# A nanobody at a tryptophan-bearing loop

A tryptophan offers a binder the broadest ring system of any amino acid, and one sits in a loop of our target, a stress-response A/B barrel domain-containing protein from Exophiala. Around it lie a proline, a phenylalanine and several polar or charged side chains.

Target sequence: MFRFRPEITQEHKDTFQRELKKLKNLSCVKDHRLLVGGPSVTDPISRSQGYHYCLVSYHHNLKALEEYQASKEHHEVTSKFMWPFIDNVCRFDFEVSPEDEYMVSNVTRGFGQESLTSSDSGSVNNST

Starting nanobody: EVQLVESGGGLVQPGGSLRLSCAASDYNFIDYVMGWYRQAPGKGREFVAAIVDNGNADYADSVKGRFTISRDNSKNTVYLQMNSLRAEDTAVYYCAARDIRRDGRRYWGQGTQVTVSS

Predicted complex (target, then binder):
């Protein structure tokens, strides 16, 4: 989750969001599953505590998460568009429990007769 | 944990210049986003400038064109060159560091006083 300083322009935030979404193409990102949401739609909005942007990314395991966080592409985006302009960052990384893996292992790409069968261990995190 | 020591504060006349320095005690200095904040009496701490390892920087609108942040990674030091000083620049100036690779925490120096008065 990202909290920019109040004077940071919408154009800058839009550029950050666009460039950050490109990280979905990294091999350490599971199935291109990287979402960047914002502005926050939380009601009341004060419960967002000024964090108006959030990244959610999926990785097969903790090693893939570490590769993502250490990647040159991640460093380039965050150094250019985030770190000089941020007030604060909140990161939360967790492993998906085995009972819930079916919800994240295979993305249902549409409505239909697709079988949801977990065959992979996955993790969900709020990466910065 | 990084230790931060500011220096270079003092009394200066309006239109004058000062250069602040902040020495960092951590050999992983390049992994820090370095910054300057200031606090005037009776006010909250405000952002002044920040700089990343590669020299990308940002400034508060109130100091743009007058202040320059820089860093010397070989000396583990960040600088704030303050030109065209005004009375409203009077504050305690704090060095700040955020470790982007380990704990993501922001660390603060003890601060150095800058007073702009005739």
């Amino acid at each position: 989750m990202f909290r920019f300083r109040p004077e940071i322009t919408q154009e800058h935030k839009d550029t950050f969001q666009r460039e950050l979404k490109k990280l979905k193409n990294l091999s350490c990102v599971k199935d291109h599953r990287l979402l960047v949401g914002g502005p926050s739609v939380t009601d009341p909005i004060s419960r967002s505590q000024g964090y108006h942007y959030c990244l959610v990314s999926y990785h097969h395991n903790l090693k893939a998460l570490e590769e993502y966080q250490a990647s040159k592409e991640h460093h380039e985006v965050t150094s250019k568009f985030m770190w000089p302009f941020i007030d604060n960052v909140c990161r939360f990384d967790f492993e998906v429990s085995p009972e819930d893996e079916y919800m994240v292992s295979n993305v249902t790409r549409g409505f239909g007769q697709e079988s949801l069968t977990s065959s992979d261990s996955g993790s969900v995190n709020n990466s910065t | 944990e990084v230790q931060l020591v500011e220096s270079g504060g003092g009394l200066v006349q309006p239109g004058g210049s000062l250069r602040l320095s902040c020495a960092a005690s951590d050999y992983n200095f390049i992994d820090y986003v370095m910054g300057w904040y200031r606090q005037a009496p009776g006010k909250g701490r405000e952002f002044v400038a920040a700089i990343v390892d590669n020299g990308n920087a940002d400034y508060a609108d109130s100091v743009k064109g007058r202040f320059t942040i820089s860093r010397d990674n070989s000396k583990n030091t960040v600088y704030l060159q303050m030109n065209s000083l005004r009375a409203e620049d009077t504050a305690v100036y704090y060095c700040a560091a955020r470790d982007i690779r380990r704990d993501g925490r922001r660390y603060w120096g003890q601060g150095t006083q800058v007073t702009v008065s005739s």

Every structure here is modelled, and every binding outcome is predicted from those models rather than measured. Numbering is sequential along each chain, with no antibody scheme applied.

At the start, binder Val33 in CDR1, Val52 in CDR2, and Arg98 and Ile100 in CDR3 rest against that tryptophan, target Trp83. Each variant makes its changes to the running best binder, initially this design.

## 1. Asn54His and Asp58Tyr

Q: Gain, loss or no change from Asn54His with Asp58Tyr?

A: A large predicted loss. In CDR2, Asp58 forms a salt bridge with target Arg5 and lies against Pro84 and Phe85, while binder Asn54 only grazes target Ser79. The variant cannot be placed reliably, so its new contacts are unknown. Tyrosine removes a like charge near target Glu7 but also gives up the salt bridge, which may matter more.

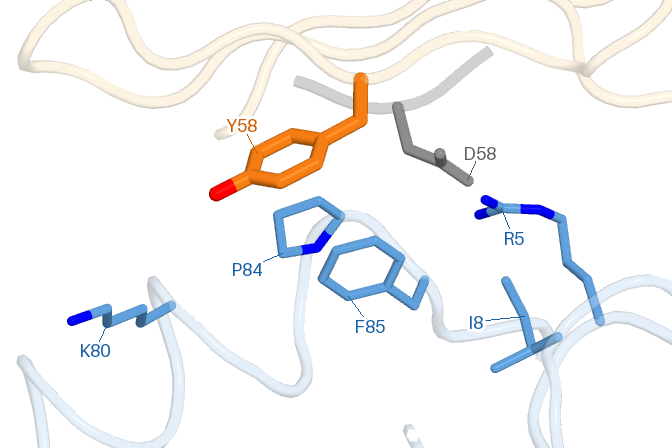
Asp58Tyr near target Arg5, Pro84 and Phe85, with the old side chain gray, the new one orange and target residues blue. Here and below, any dashes link polar atoms that lie close in one sampled model; the text goes by what most predictions agree on, which may be fewer bonds.

## 2. Val52Gln and Arg101Leu

Q: In which direction do Val52Gln and Arg101Leu push binding?

A: Sharply downward, in the prediction. Binder Val52 nestles against target Ser79, Trp83 and Pro84, whereas Arg101 in CDR3 has no lasting contact. No dependable complex emerges. A longer, polar glutamine plausibly suits valine's largely nonpolar niche poorly, though neither change is tested alone.

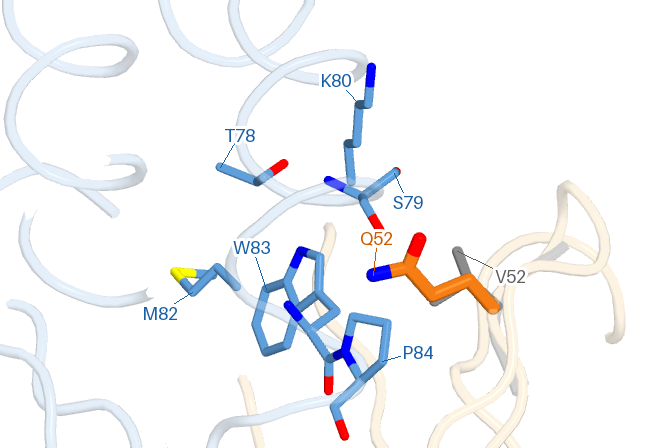
Val52Gln, overlaid on the earlier pose, beside target Ser79, Trp83 and Pro84.

## 3. Asp53Gly and Ile100Asp

Q: Do Asp53Gly and Ile100Asp compromise binding relative to the running best?

A: Yes, predicted binding suffers badly, and the binder's placement becomes uncertain. Asp53 in CDR2 hydrogen-bonds to target His75, and glycine has no side chain to offer it. Binder Ile100 covers part of target Trp83, where a short, water-loving carboxylate is probably unwelcome. Either change could be responsible.

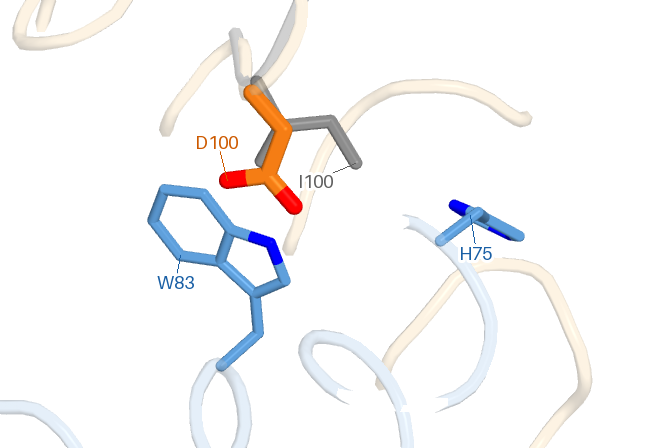
Ile100Asp, overlaid on the earlier pose, with target His75 and Trp83.

## 4. Asp53Pro and Arg101Ser

Q: Does the Asp53Pro, Arg101Ser variant represent an improvement in binding?

A: No, a steep predicted regression, without a trustworthy pose. Proline cannot reproduce aspartate's hydrogen bond to target His75, and its ring may distort the CDR2 backbone. Since binder Arg101 has no stable contact to lose, suspicion falls more on position 53.

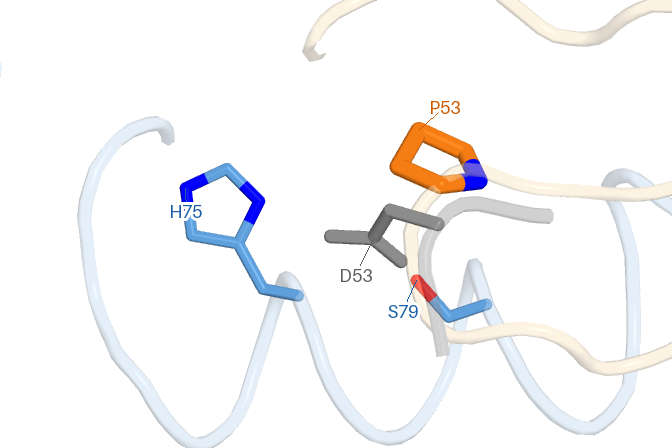
Asp53Pro beside target His75 and Ser79.

## 5. Asp53His and Asn56Tyr

Q: Do Asp53His and Asn56Tyr do anything to binding at all?

A: Yes, they are predicted to weaken it greatly. Histidine replaces the acidic partner of target His75, and tyrosine replaces an asparagine that just brushes target Ser79, Lys80 and Pro84. Two new rings may crowd CDR2, but the model is too uncertain to show where they go.

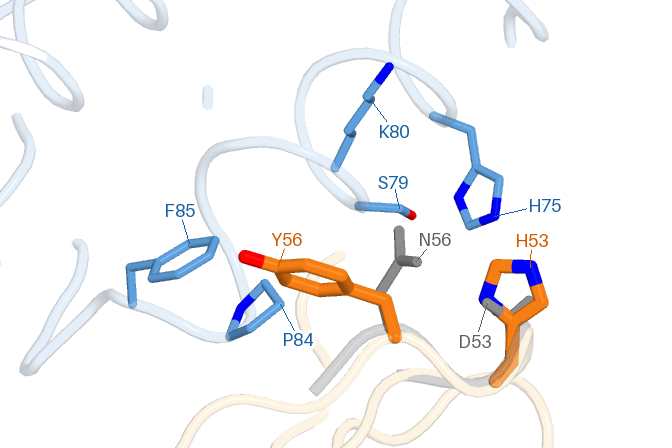
Asn56Tyr and Asp53His, overlaid on the earlier pose, near target His75, Ser79, Lys80 and Pro84.

## 6. Asn54His and Arg106Glu

Q: In the computational model, do Asn54His and Arg106Glu tighten or loosen the complex?

A: They loosen it severely, leaving no settled arrangement. Arg106 in CDR3 hydrogen-bonds to the backbone of target Asp87. Glutamate cannot donate that bond and would bring negative charge toward an acidic residue. However, Asn54His also appears in variant 1, so it could contribute to both losses.

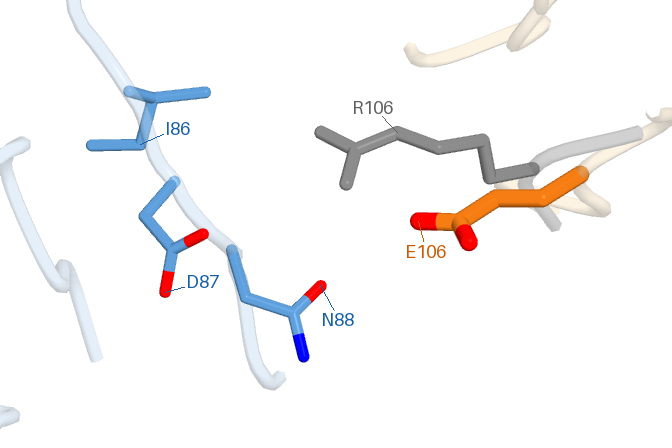
Arg106Glu, overlaid on the earlier pose, by target Ile86, Asp87 and Asn88.

## 7. Arg98Leu and Gly104Tyr

Q: Gain, loss or no change from Arg98Leu with Gly104Tyr?

A: A heavy predicted loss, with no reliable docking. Binder Arg98 lies on target Trp83 and hydrogen-bonds to Asn88 and the Asp87 backbone. Leucine could keep the packing, though not the bonds. Binder Gly104 makes no consistent contact, but CDR3 may need its smallness or flexibility. This pair cannot tell us which change does the harm.

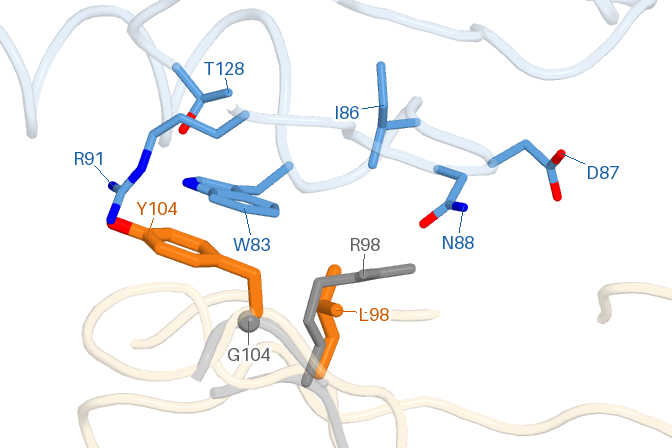
Arg98Leu and Gly104Tyr, overlaid on the earlier pose, with target Trp83, Asp87, Asn88 and Arg91.

## 8. Arg98Asp and Arg101Lys

Q: In which direction do Arg98Asp and Arg101Lys push binding?

A: Far downward, by prediction, and the pose is unresolved. Lysine preserves the charge at binder position 101. Aspartate at 98 seems the likelier cause, since it would put a short acid against target Trp83 and close to the negative Asp87.

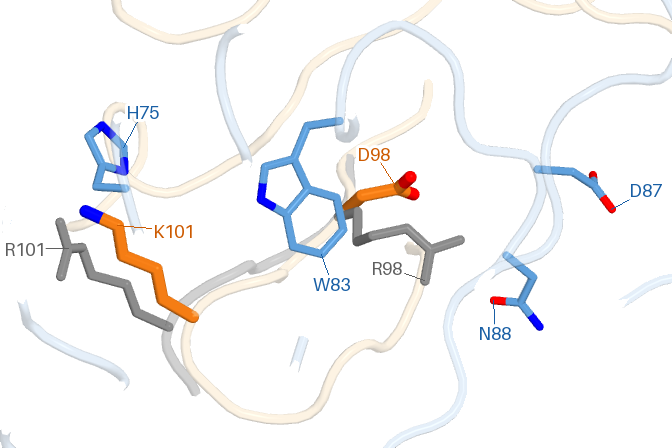
Arg98Asp and Arg101Lys, overlaid on the earlier pose, with target His75, Trp83, Asp87 and Asn88.

## 9. Ala57Thr and Ile100Arg

Q: Do Ala57Thr and Ile100Arg compromise binding relative to the running best?

A: No, predicted binding improves. Binder Arg100 keeps isoleucine's contact with target Trp83 and adds a hydrogen bond to His75. Arginine can lie along an aromatic ring while its tip reaches a polar partner, which may explain the fit.

In CDR2, Thr57 skims target Pro84 and Phe85, where alanine skimmed only Pro84, and binder Ala50 now settles against Pro84 too. Neither change can claim the gain alone, and both enter the running best.

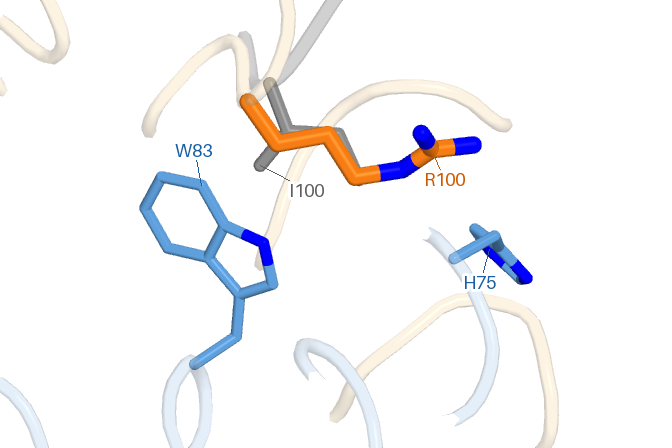
Ile100Arg beside target His75 and Trp83.

## 10. Val52Tyr and Arg98Ile

Q: Does the Val52Tyr, Arg98Ile variant represent an improvement in binding?

A: No, a major predicted regression, with no credible placement. Tyrosine may be too large for valine's space among target Ser79, Trp83 and Pro84. Isoleucine gives up arginine's hydrogen bonds, and its branch near the backbone might fit awkwardly against Trp83.

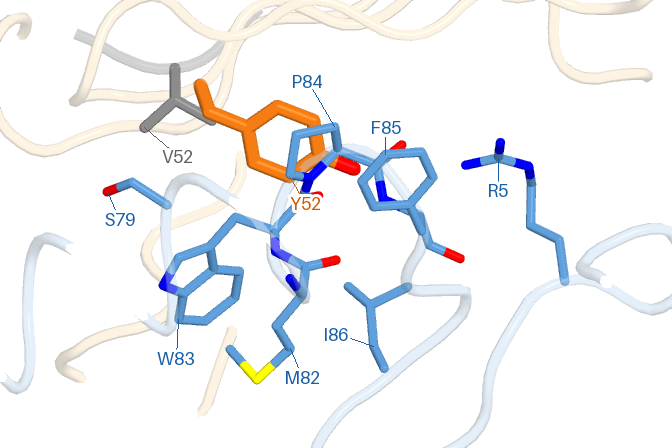
Val52Tyr, overlaid on the earlier pose, among target Ser79, Trp83 and Pro84.

## 11. Val33Asp and Asp58Ala

Q: Do Val33Asp and Asp58Ala do anything to binding at all?

A: Yes, computed binding is much weaker, and the complex is poorly defined. Aspartate puts a charge where binder Val33 gave target Trp83 a nonpolar neighbor. Alanine removes the salt bridge to target Arg5 and offers less surface to Pro84 and Phe85. Both are plausible costs.

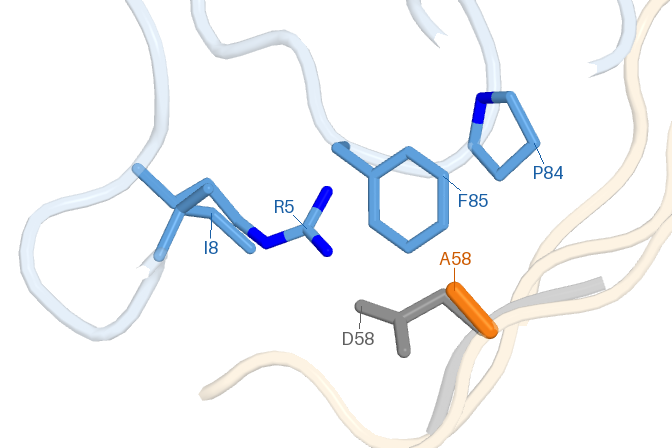
Asp58Ala near target Arg5, Ile8, Pro84 and Phe85.

## 12. Arg98Leu and Arg101Ile

Q: In the computational model, do Arg98Leu and Arg101Ile tighten or loosen the complex?

A: They tighten it, and both join the running best. Binder Leu98 stays against target Trp83 while shedding arginine's hydrogen bonds to Asp87 and Asn88. Binder Arg101 had come to graze target Arg91, whereas Ile101 has no persistent contact. Elsewhere, binder Asn56 gains packing against target Lys80, and binder Arg106 adds a hydrogen bond to the backbone of target Ile86.

The bonds from position 98 are evidently dispensable here. Recall that variant 7 also carries Arg98Leu: its loss may reflect Gly104Tyr, or the different residues at 57, 100 and 101.

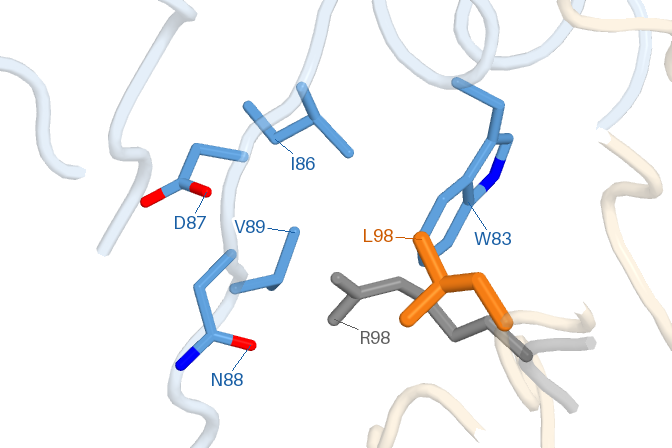
Arg98Leu beside target Trp83, Ile86, Asp87 and Asn88.

## 13. Asn56Phe and Arg100Trp

Q: Gain, loss or no change from Asn56Phe with Arg100Trp?

A: A large predicted loss. Binder Phe56 meets target Ser79 and Lys80, as asparagine does. Binder Trp100 meets target Trp83, as does arginine, whose His75 bond is already absent from the running best. The partners are unchanged, so the contacts do not explain this result.

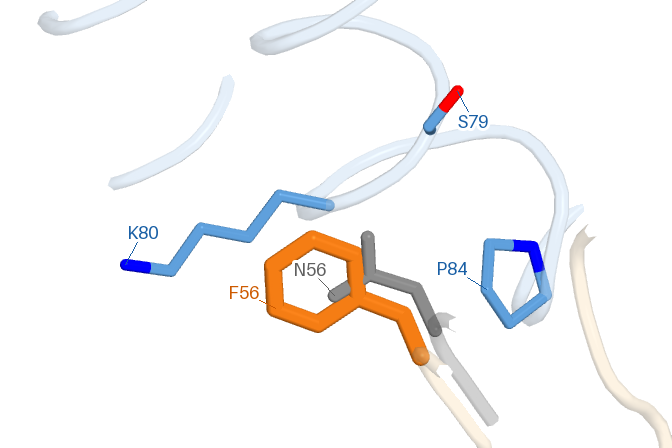
Asn56Phe near target Ser79, Lys80 and Pro84.

## 14. Asp53Glu and Leu98Tyr

Q: In which direction do Asp53Glu and Leu98Tyr push binding?

A: Steeply downward in the model, which finds no convincing pose. Glutamate keeps the charge, but its extra carbon may misalign the hydrogen bond to target His75. Tyrosine is broader and stiffer than leucine and may not fit beside target Trp83.

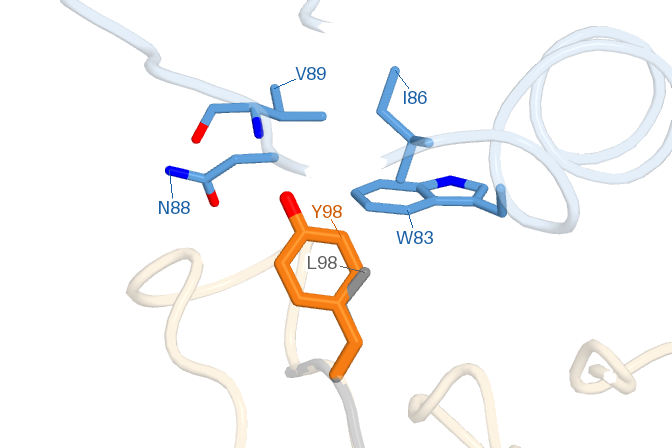
Leu98Tyr, overlaid on the earlier pose, with target Trp83, Ile86 and Asn88.

## 15. Asp53Ser and Asp58Glu

Q: Do Asp53Ser and Asp58Glu compromise binding relative to the running best?

A: Yes, predicted binding falls drastically, and the new contacts cannot be read with confidence. In principle, serine could still hydrogen-bond to target His75 and glutamate could still pair with target Arg5. The loss suggests that at least one site needs aspartate's particular combination of reach and charge.

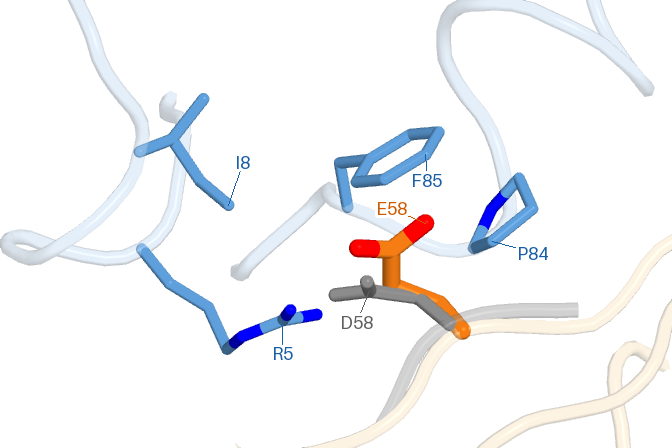
Asp58Glu, overlaid on the earlier pose, near target Arg5, Pro84 and Phe85.

## 16. Ala50Phe and Val52Glu

Q: Does the Ala50Phe, Val52Glu variant represent an improvement in binding?

A: No, a severe predicted regression, with the binder's position left in doubt. Ala50 and Val52 are small CDR2 residues that both touch target Pro84. Phenylalanine may overfill that space, while glutamate would probably bury a charge beside target Trp83.

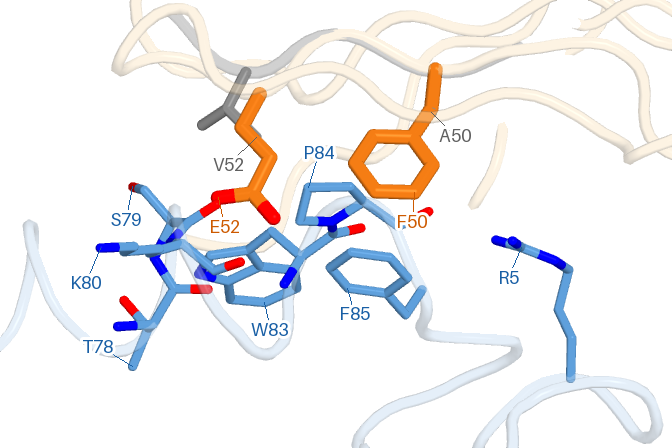
Val52Glu and Ala50Phe, overlaid on the earlier pose, around target Ser79, Trp83, Pro84 and Phe85.

## 17. Ala50Asp and Leu98Gln

Q: Do Ala50Asp and Leu98Gln do anything to binding at all?

A: Yes, they are expected to weaken it substantially, and no clear binding mode appears. Binder Ala50 and Leu98 present hydrocarbon to target Pro84 and Trp83, respectively. Their polar replacements would have to shed water there, perhaps with little in return.

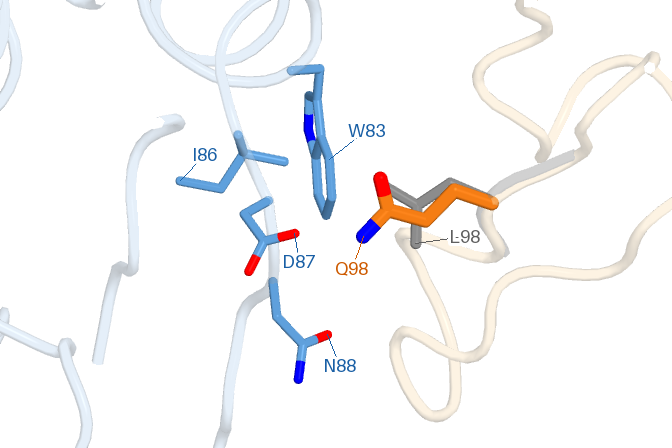
Leu98Gln, overlaid on the earlier pose, beside target Trp83, Ile86, Asp87 and Asn88.

## What this target wants

The overall best is variant 12, which differs from the start by Ala57Thr, Arg98Leu, Ile100Arg and Arg101Ile. Its predicted binding is far better than the starting design's, with moderate confidence in the modelled interface.

Final sequence: EVQLVESGGGLVQPGGSLRLSCAASDYNFIDYVMGWYRQAPGKGREFVAAIVDNGNTDYADSVKGRFTISRDNSKNTVYLQMNSLRAEDTAVYYCAALDRIRDGRRYWGQGTQVTVSS

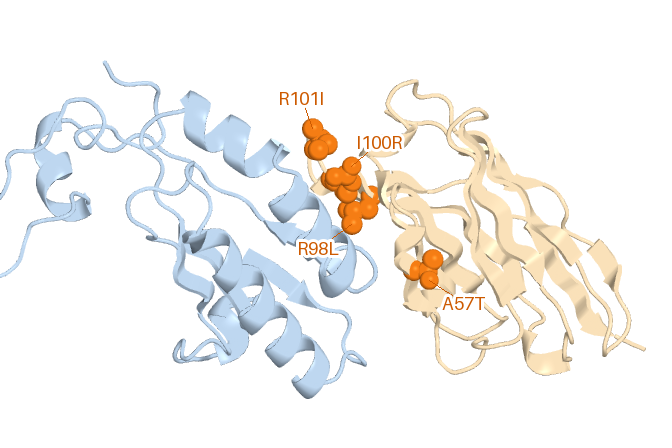
The whole final complex, with the target pale blue, the binder pale orange and side chains that differ from the start as orange spheres.

The predictions favor surrounding target Trp83 with aliphatic surface: valine at binder positions 33 and 52, leucine at 98 and the long side chain of arginine at 100. Beside target Pro84, they favor keeping binder Ala50 and Val52 small.

Around that center, they favor retaining the polar pairings: binder Asp53 with target His75, binder Asp58 with target Arg5, and binder Arg106 with the target backbone at Ile86 and Asp87. Binder Asn56 leans on target Ser79 and Lys80, and framework Phe47, never varied, rests against target Arg5.

They argue against acids facing Trp83, against new aromatic bulk at binder positions 50, 52, 56, 98 and 100, and against even conservative replacement of Asp53 and Asp58. Because every variant changes two residues, each of these single-position preferences remains an inference.